# Antibody substitutions against the core-binding domain of Tlet_1492

The target is the core-binding domain of tyrosine recombinase Tlet_1492 from Pseudothermotoga lettingae: MERILQNFSDYLMHVRRLSDHTVVAYVGDVKQFLCFLIENDIELKDVSRLHIEEYIKKLSKQKTKLNSTSLARKISSLRSFFNYLQ

The starting binder is an antibody Fv, numbered sequentially along each chain: VH: EVQLLESGGGLVQPGGSLRLSCAASGFTFSYDGMSWVRQAPGKGLEWVSSIDDDGDLTYYADSVKGRFTISRDNSKNTLYLQMNSLRAEDTAVYYCARAQYYKYDLFGALDVWGQGTTVTVSS VL: QAVLTQPASLSASPGASASLTCTLRSGISVGRKSIYWYQQKPGSPPQYLLRYDSDSHKQQGSGVPSRFSGSKDASANAGILLISGLQSEDEADYYCMIRRKGARVFGGGTKLTVL

In silico complex, binder last:
């Protein structure tokens, strides 16, 4: 989770030129997703659409239910992250 | 030039405590996860604990959970292992190692190792 | 059952090849795991050799000769470290490792003797 999040942060700041607040939010969202991968023994290279759908479903079932805006941001963060990895 | 140097080992009685340190140099310490790996005399390698780059995520082997605490001070380029309630089976050489990410490998290999510091737990 | 099983010892002649196995416990598929390999010579810390997941997802450690390579045997549920053109300095202990969630798990190690 280590250097990959720092490199993503640098990409968001310097290539995408996103605001500090957006960078922090995106990095936090991606960190949360990577923790999900670790918990479920999923390698990053093996991530599929089904894994992302499973993650989103897990988030929508949380006790502190996310509103649609927060969930939309998390989806955008993941999309940005996987675009960065390519 | 990348170097890791462990210190703080010694002889201690069962139930005692020690704090190990690992001084890092030649790389940006704050960018990398770190691990402690131990090796009992004449035995194989045993992973002990890991910590991510900012210290938010820590992981422990079941054999040390609740007794050992991994921590880091990125301003001092130093990794720590606080070992409490030591037992004879904790006797080992303790290595610190860097976890370097590579492409799609989230944890990375343990690509740089220190020379180790010896902990002996004996009555 | 141990998570990773390695034979305790292996002998091979100079110039020959050695195939070191790392068998994963039933319930953990070798196809879904990166296998990391480390070499340790007497009196020295381990050194990272390589990681193998597939031919498109692998990494050679810095300065590690190409005669060291990784593969998998799916039918045996095992990772393989191949050392070709064995040299006397290859005499060492060899450990495999995998990740299990946030943990790292080492095999028991294989002592390679070059005779």
């Amino acid at each position: 989770m280590e250097r990959i999040l720092q490199n993503f942060s640098d990409y968001l700041m310097h290539v995408r030129r996103l605001s500090d607040h957006t960078v922090v939010a995106y990095v936090g969202d991606v960190k949360q997703f990577l923790c999900f991968l670790i918990e479920n023994d999923i390698e990053l290279k093996d991530v599929s659409r089904l894994h992302i759908e499973e993650y989103i479903k897990k988030l929508s079932k949380q006790k502190t239910k996310l509103n649609s805006t927060s969930l939309a941001r998390k989806i955008s963060s993941l999309r940005s992250f996987f675009n960065y990895l390519q | 030039e990348v170097q890791l140097l462990e210190s703080g080992g010694g002889l201690v009685q069962p139930g005692g405590s020690l704090r190990l340190s690992c001084a890092a140099s030649g790389f940006t310490f704050s960018y990398d996860g770190m691990s402690w790996v131990r090796q009992a005399p004449g035995k194989g390698l045993e992973w002990v604990s890991s910590i991510d780059d900012d210290g938010d995520l820590t992981y422990y082997a079941d054999s040390v959970k609740g007794r050992f605490t991994i921590s880091r001070d990125n301003s001092k380029n130093t990794l720590y292992l606080q070992m409490n309630s030591l037992r004879a089976e904790d006797t080992a050489v303790y290595y610190c190692a860097r976890a370097q990410y590579y492409k799609y490998d989230l944890f990375g290999a343990l690509d740089v190792w220190g020379q180790g510091t010896t902990v002996t737990v004996s009555s | 059952q141990a998570v990773l099983t390695q034979p305790a010892s292996l002998s091979a002649s100079p110039g020959a090849s050695a195939s070191l196995t790392c068998t994963l416990r039933s319930g953990i598929s070798v196809g879904r795991k990166s296998i990391y390999w480390y070499q340790q010579k007497p009196g020295s810390p381990p050194q990272y050799l390589l990681r193998y997941d597939s031919d498109s997802h692998k990494q050679q450690g810095s300065g590690v000769p190409s005669r060291f390579s990784g593969s998998k045997d799916a039918s045996a549920n095992a990772g393989i470290l191949l050392i070709s053109g064995l040299q006397s300095e290859d005499e060492a202990d060899y450990y495999c490792m995998i990740r299990r969630k946030g943990a790292r798990v080492f095999g028991g190690g294989t002592k390679l003797t070059v005779l």

The target site combines hydrophobic helix residues (Ile4, Leu34, Leu37, Ile38, Leu44, Leu85) with basic Arg3, Lys31 and Lys45 and acidic Glu2, Glu39, Asp41 and Glu43. Binder residues are marked VH or VL throughout. All structures and binding effects here are computed predictions, not measurements.

## 1. What does VL arginine 99 to tyrosine do?

It is predicted to weaken binding. In CDR-L3, the arginine forms salt bridges with target Asp41 and Glu43. The variant has no reliable pose, plausibly because neutral tyrosine cannot pair with those charges.

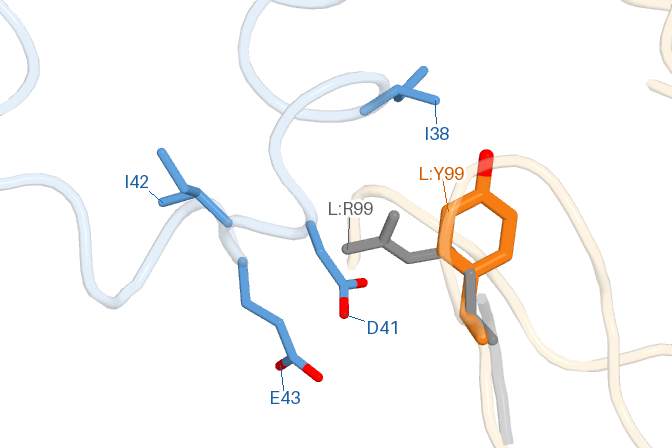
VL arginine 99 to tyrosine near target Asp41 and Glu43, with the old side chain gray, the new one orange and target residues blue. In every panel, a dashed line is a polar contact in that particular model; the text goes by what most predictions agree on, which may be fewer bonds.

## 2. How about VH tyrosines 31 and 104, both to aspartate?

The pair is inferior by the score. VH Tyr31 lies against target Arg3 and Gln6, and VH Tyr104 against target Leu44, Lys45 and Leu85. The new placement is uncertain, but short acids probably replace these broad rings poorly.

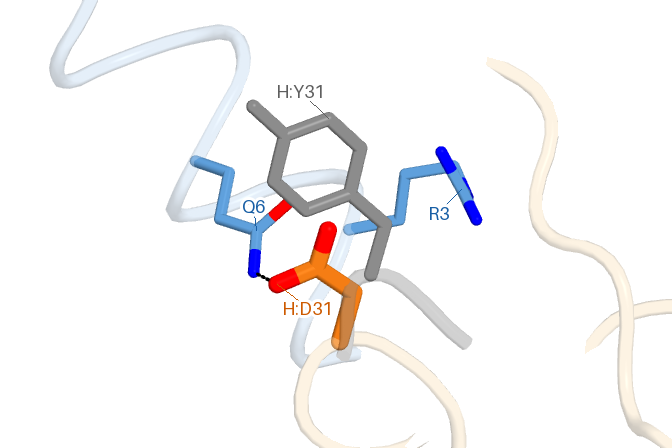
VH tyrosine 31 to aspartate beside target Arg3 and Gln6.

## 3. What follows from VH aspartate 56 to tryptophan with VH leucine 106 to arginine?

The modelled interaction gets weaker. VH Asp56 pairs with target Lys31, while VH Leu106 nestles among target Ile4, Leu34 and Leu44. No dependable pose emerges; losing a salt bridge or burying a charge could each be responsible.

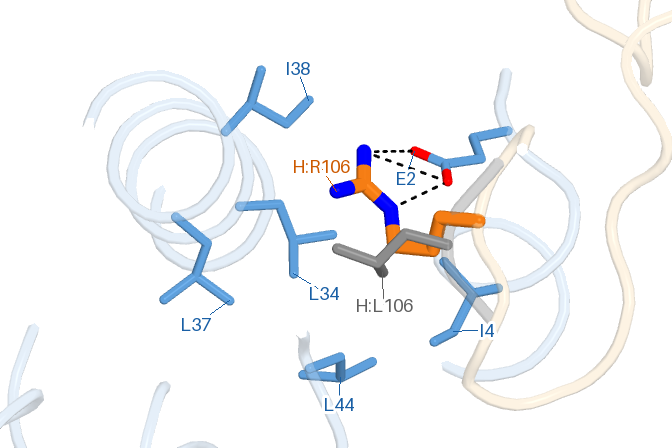
VH leucine 106 to arginine among target Ile4, Leu34 and Leu44.

## 4. What if VH tyrosine 31 to aspartate accompanies VL aspartate 53 to histidine?

The predicted effect is strongly negative. This step removes the ring against target Arg3 and Gln6, along with the CDR-L2 acid paired with target Lys45. Either loss may matter, and the new contacts cannot be trusted.

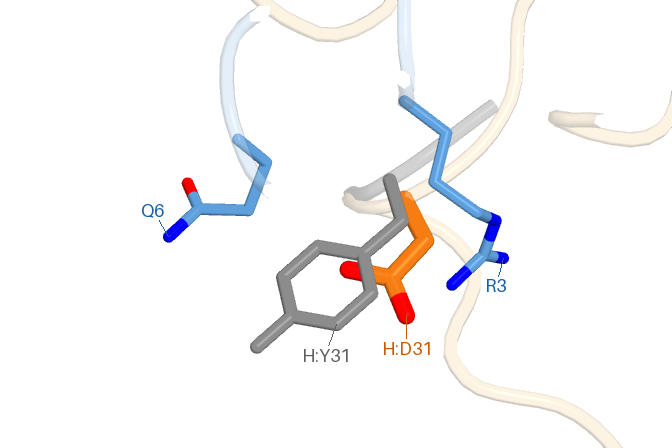
VH tyrosine 31 to aspartate near target Arg3 and Gln6, with the variant overlaid on the earlier pose.

## 5. How does VH tyrosine 59 to valine fare with VH glutamine 100 to aspartate?

It comes out far behind in the prediction. VH Tyr59 only grazes target Ile38, and VH Gln100 has no steady partner. The variant lacks a credible pose, which such sparse contacts do not explain.

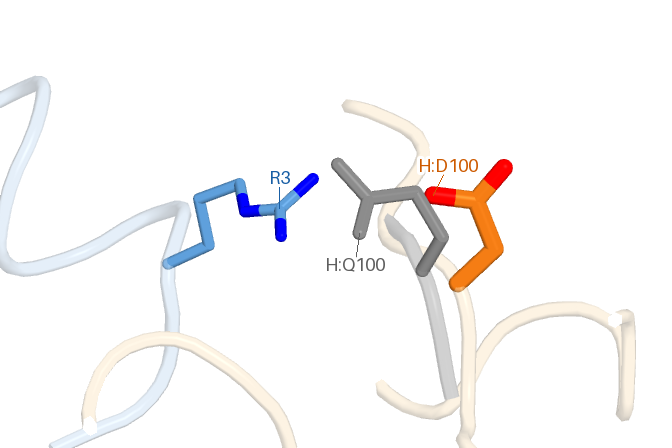
VH glutamine 100 to aspartate near target Arg3.

## 6. What about VL histidine 57 to glutamate and VL arginine 100 to tyrosine?

The modelled interaction gets much weaker. VL His57 rests against target Lys45, and VL Arg100 brushes target Asp41. The new geometry is unresolved, though a more negative binder may suit the acidic loop around target Asp41 less well.

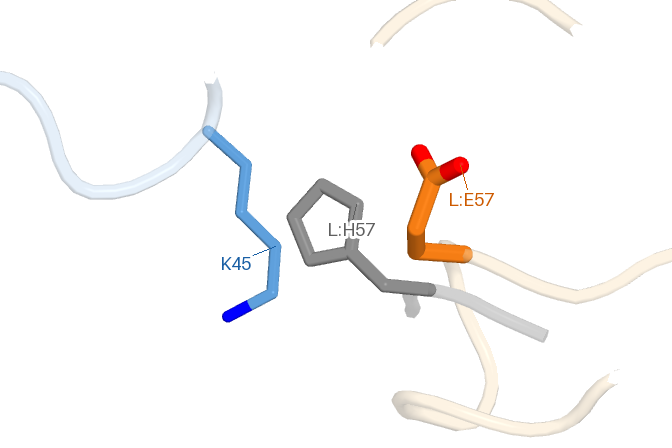
VL histidine 57 to glutamate beside target Lys45.

## 7. What comes of VH phenylalanine 107 to valine with VL arginine 99 to lysine?

The prediction is about level, so the start remains the running best. Valine gives up the packing against target Ile38, but neighboring VH Leu106 picks up target Leu37 and Ile38, perhaps compensating. Lysine keeps the salt bridge to target Glu43 while losing the one to Asp41.

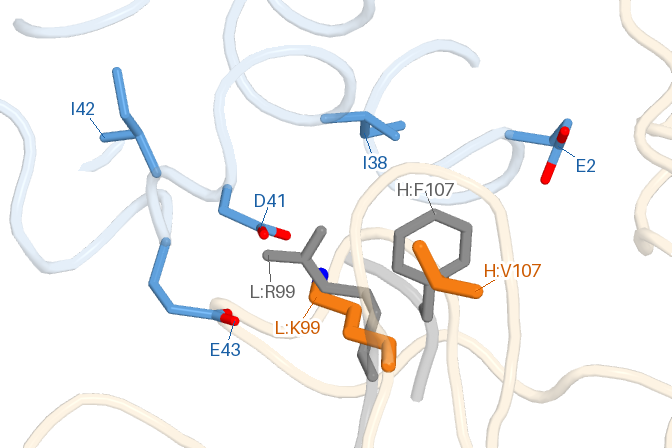
VL arginine 99 to lysine and VH phenylalanine 107 to valine near target Ile38, Asp41 and Glu43.

## 8. How do VH tyrosine 31 to threonine and VH tyrosine 104 to leucine perform?

Predicted binding is essentially unchanged, and neither is kept. Threonine only skims target Glu2 and Arg3, while leucine preserves the contacts with target Leu44, Lys45 and Leu85. That patch seems to accept hydrophobic bulk without an aromatic ring.

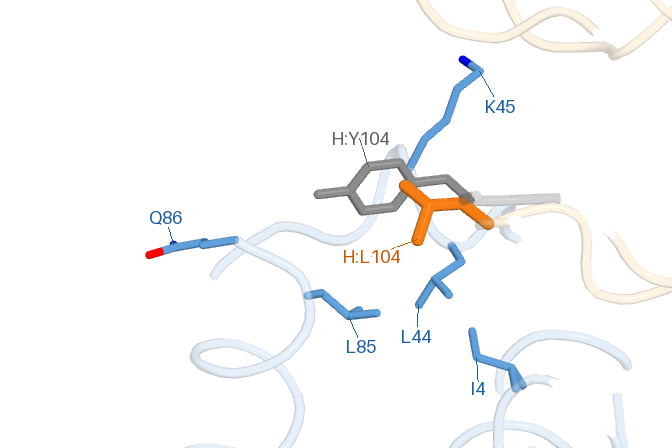
VH tyrosine 104 to leucine beside target Leu44, Lys45 and Leu85.

## 9. What happens with VH aspartate 52 to asparagine and VH phenylalanine 107 to leucine?

The pair is predicted to strengthen binding, and both enter the running best. Asparagine forfeits a salt bridge to target Lys31 but removes a negative charge near target Glu2. Leucine touches target Ile38 more lightly, while VH Leu106 gains target Leu37. Charge relief or repacking could account for the gain.

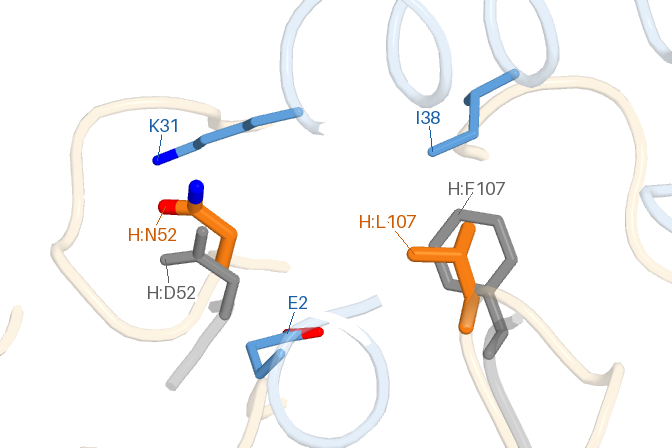
VH aspartate 52 to asparagine and VH phenylalanine 107 to leucine near target Glu2, Lys31 and Ile38.

## 10. How about VH tyrosine 59 to glutamine with VL glycine 31 to tryptophan?

This variant is far inferior by the score. The tyrosine has only a glancing contact with target Ile38, the glycine has no lasting contact, and no reliable pose results. Together with step 5, this hints that VH Tyr59 has a structural role, though neither step isolates it.

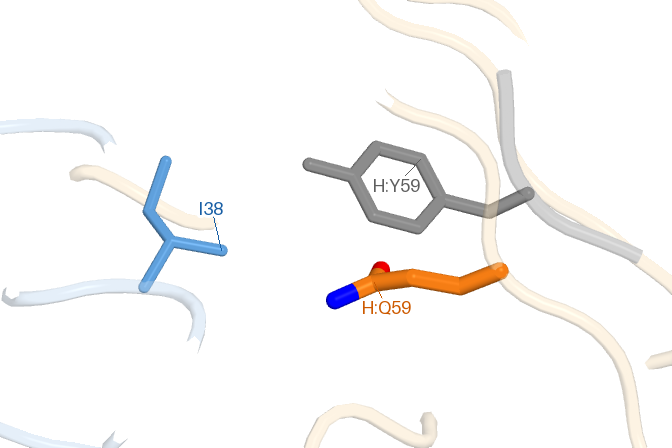
VH tyrosine 59 to glutamine near target Ile38.

## 11. What if VL glycine 31 to tryptophan joins VL aspartate 53 to tyrosine?

The predicted effect is negative. Tryptophan finds no steady partner. Tyrosine still lies against target Lys45 and hydrogen-bonds to target Asp46, but the Lys45 salt bridge disappears and the pose shifts. The new bond may not repay the lost charge pair.

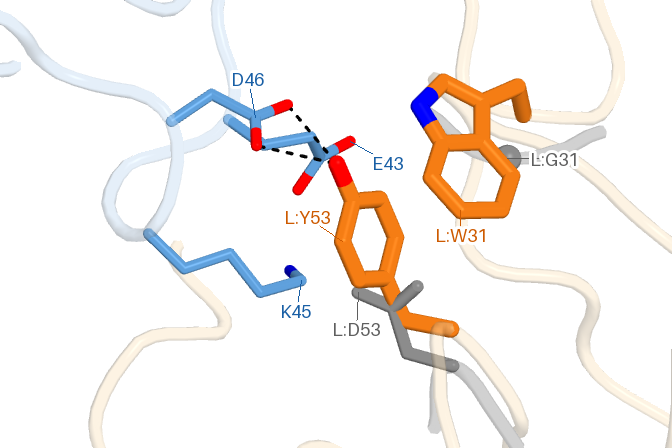
VL aspartate 53 to tyrosine and VL glycine 31 to tryptophan with target Glu43, Lys45 and Asp46.

## 12. What do VH aspartate 56 to glutamate and VH aspartate 105 to methionine do?

They are predicted to weaken binding greatly. VH Asp56 bridges to target Lys31, while VH Asp105 just reaches target Met1. Glutamate retains the charge, so its extra length or the methionine's effect on CDR-H3 may be responsible; the pose is too uncertain to tell.

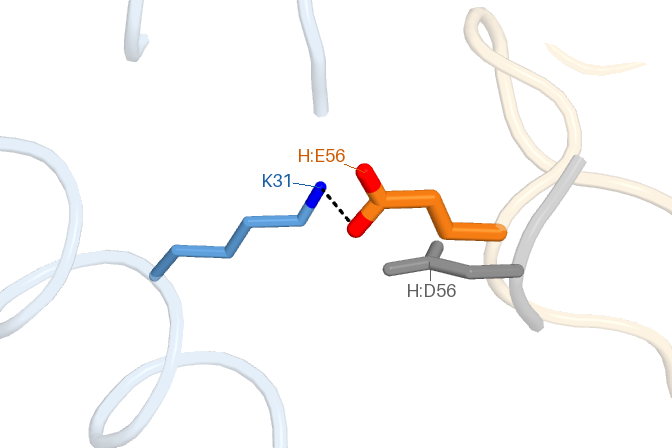
VH aspartate 56 to glutamate beside target Lys31.

## 13. How does VH tyrosine 31 to histidine fare with VH tyrosine 101 to proline?

It comes out far ahead in the prediction, and both substitutions carry forward. Histidine trades packing against target Gln6 for light contact with target Glu2 and Arg3. Proline keeps target Arg3 but loses Ile4. These contacts do not explain the gain, though proline might hold CDR-H3 in a favorable shape.

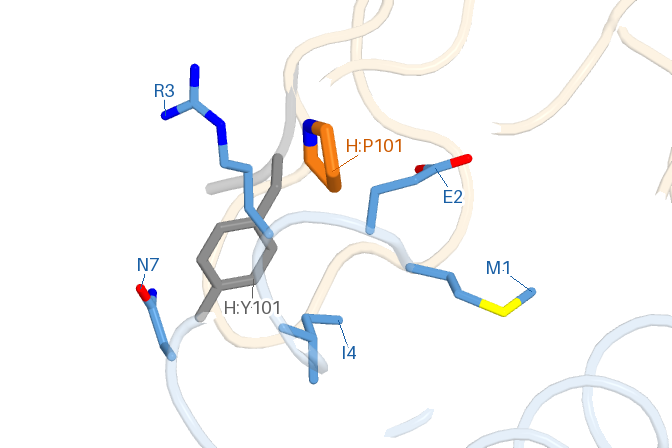
VH tyrosine 101 to proline near target Arg3 and Ile4.

## 14. What does VH aspartate 53 to glycine do?

The modelled interaction gets stronger, making this the running best. The CDR-H2 aspartate sits against target Glu2, acid beside acid, whereas glycine hydrogen-bonds to it through the backbone. VH Asn52 also gains a hydrogen bond to target Glu2, and VH His31 a backbone bond to target Arg3. Removing the repulsion probably lets these loops settle.

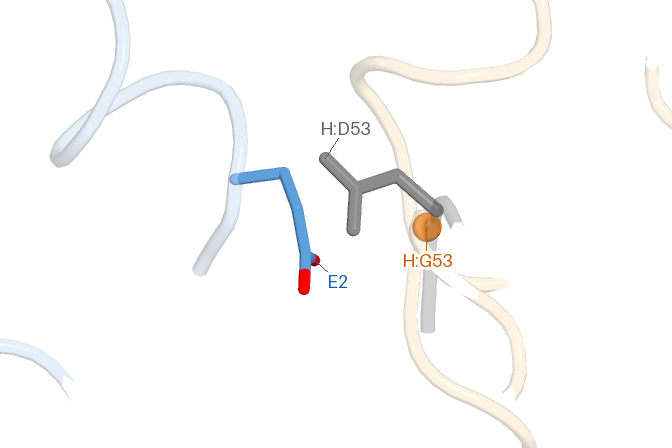
VH aspartate 53 to glycine beside target Glu2.

## 15. What about VL histidine 57 to phenylalanine and VL arginine 100 to asparagine?

By the score, the pair is far inferior. Phenylalanine retains the packing against target Lys45, and asparagine the faint contact with target Asp41, so the contacts explain little. As in step 6, losing positive charge near the acidic loop may matter.

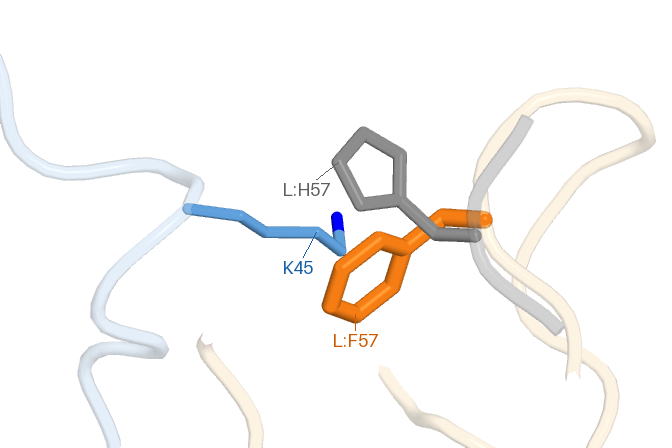
VL histidine 57 to phenylalanine beside target Lys45.

## 16. What follows from VH tyrosine 104 to aspartate with VL histidine 57 to leucine?

The modelled interaction becomes much weaker. Tyrosine covers target Leu44, Lys45 and Leu85 and hydrogen-bonds to the Leu85 backbone; aspartate scarcely reaches that patch. VL Leu57 maintains contact with target Lys45, so the missing ring seems the likelier cause.

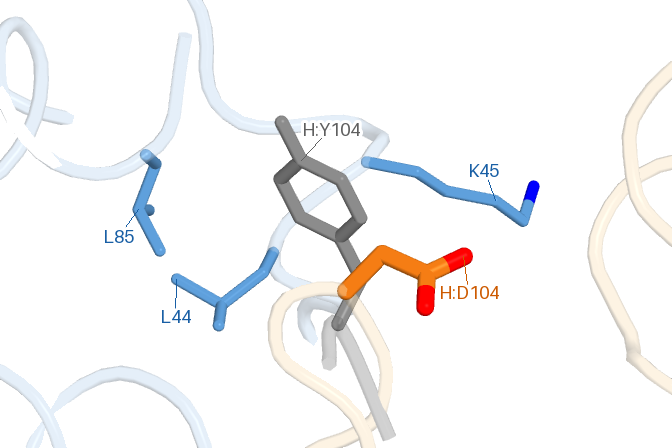
VH tyrosine 104 to aspartate near target Leu44, Lys45 and Leu85.

## 17. How do VH aspartate 54 to proline and VL lysine 101 to glutamine perform?

They come out behind in the prediction. Proline removes an acid near target Glu2, but also a salt bridge to target Lys31. Glutamine keeps the backbone bond to target Asp41 and exchanges packing for a hydrogen bond to the target Glu39 backbone. The pose shifts and VH His31 loses its hold on target Arg3 and Gln6, which may contribute.

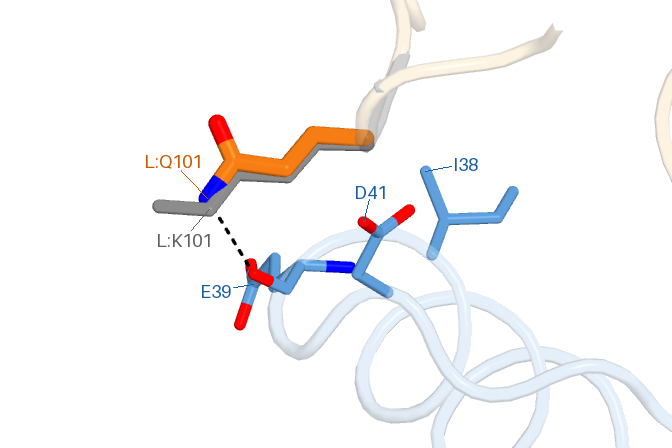
VL lysine 101 to glutamine near target Ile38, Glu39 and Asp41.

## Which design is best overall?

The step 14 design leads, far ahead of the start in the prediction. Its substitutions are all in VH: tyrosine 31 to histidine, aspartate 52 to asparagine, aspartate 53 to glycine, tyrosine 101 to proline and phenylalanine 107 to leucine.

Its interface is confidently modelled, and its sequence is: VH: EVQLLESGGGLVQPGGSLRLSCAASGFTFSHDGMSWVRQAPGKGLEWVSSINGDGDLTYYADSVKGRFTISRDNSKNTLYLQMNSLRAEDTAVYYCARAQPYKYDLLGALDVWGQGTTVTVSS VL: QAVLTQPASLSASPGASASLTCTLRSGISVGRKSIYWYQQKPGSPPQYLLRYDSDSHKQQGSGVPSRFSGSKDASANAGILLISGLQSEDEADYYCMIRRKGARVFGGGTKLTVL

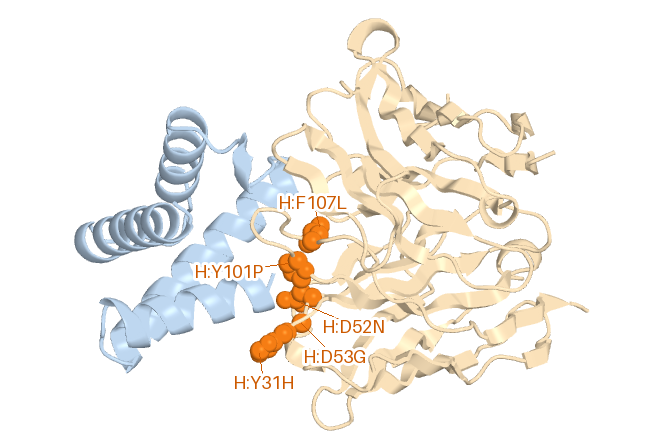
The final complex, with the target pale blue, the binder pale orange and side chains that differ from the start as orange spheres.

## What does this target want from a binder?

The predictions favor a hydrophobic CDR-H3 center: VH Leu106 against target Leu34, Leu37 and Leu44, VH Leu107 against target Ile38, and tyrosine or possibly leucine at VH 104 near target Leu85. Around it they favor complementary charges, with VH Asp32 facing target Arg3, VH Asp54 and Asp56 facing target Lys31, and VL Asp53 facing target Lys45. VL Lys33 and a basic residue at VL 99 meet the target's acidic loop.

Near target Glu2 and Arg3, the clearest preference is glycine over aspartate at VH 53; VH His31, Asn52 and Pro101 are supported only through paired substitutions. The predictions disfavor variants that put charge into the hydrophobic center or remove it from VL 53, 99 or 100. They also counsel caution with VH Tyr59 and VL His57, since every pair that replaces either falls far behind.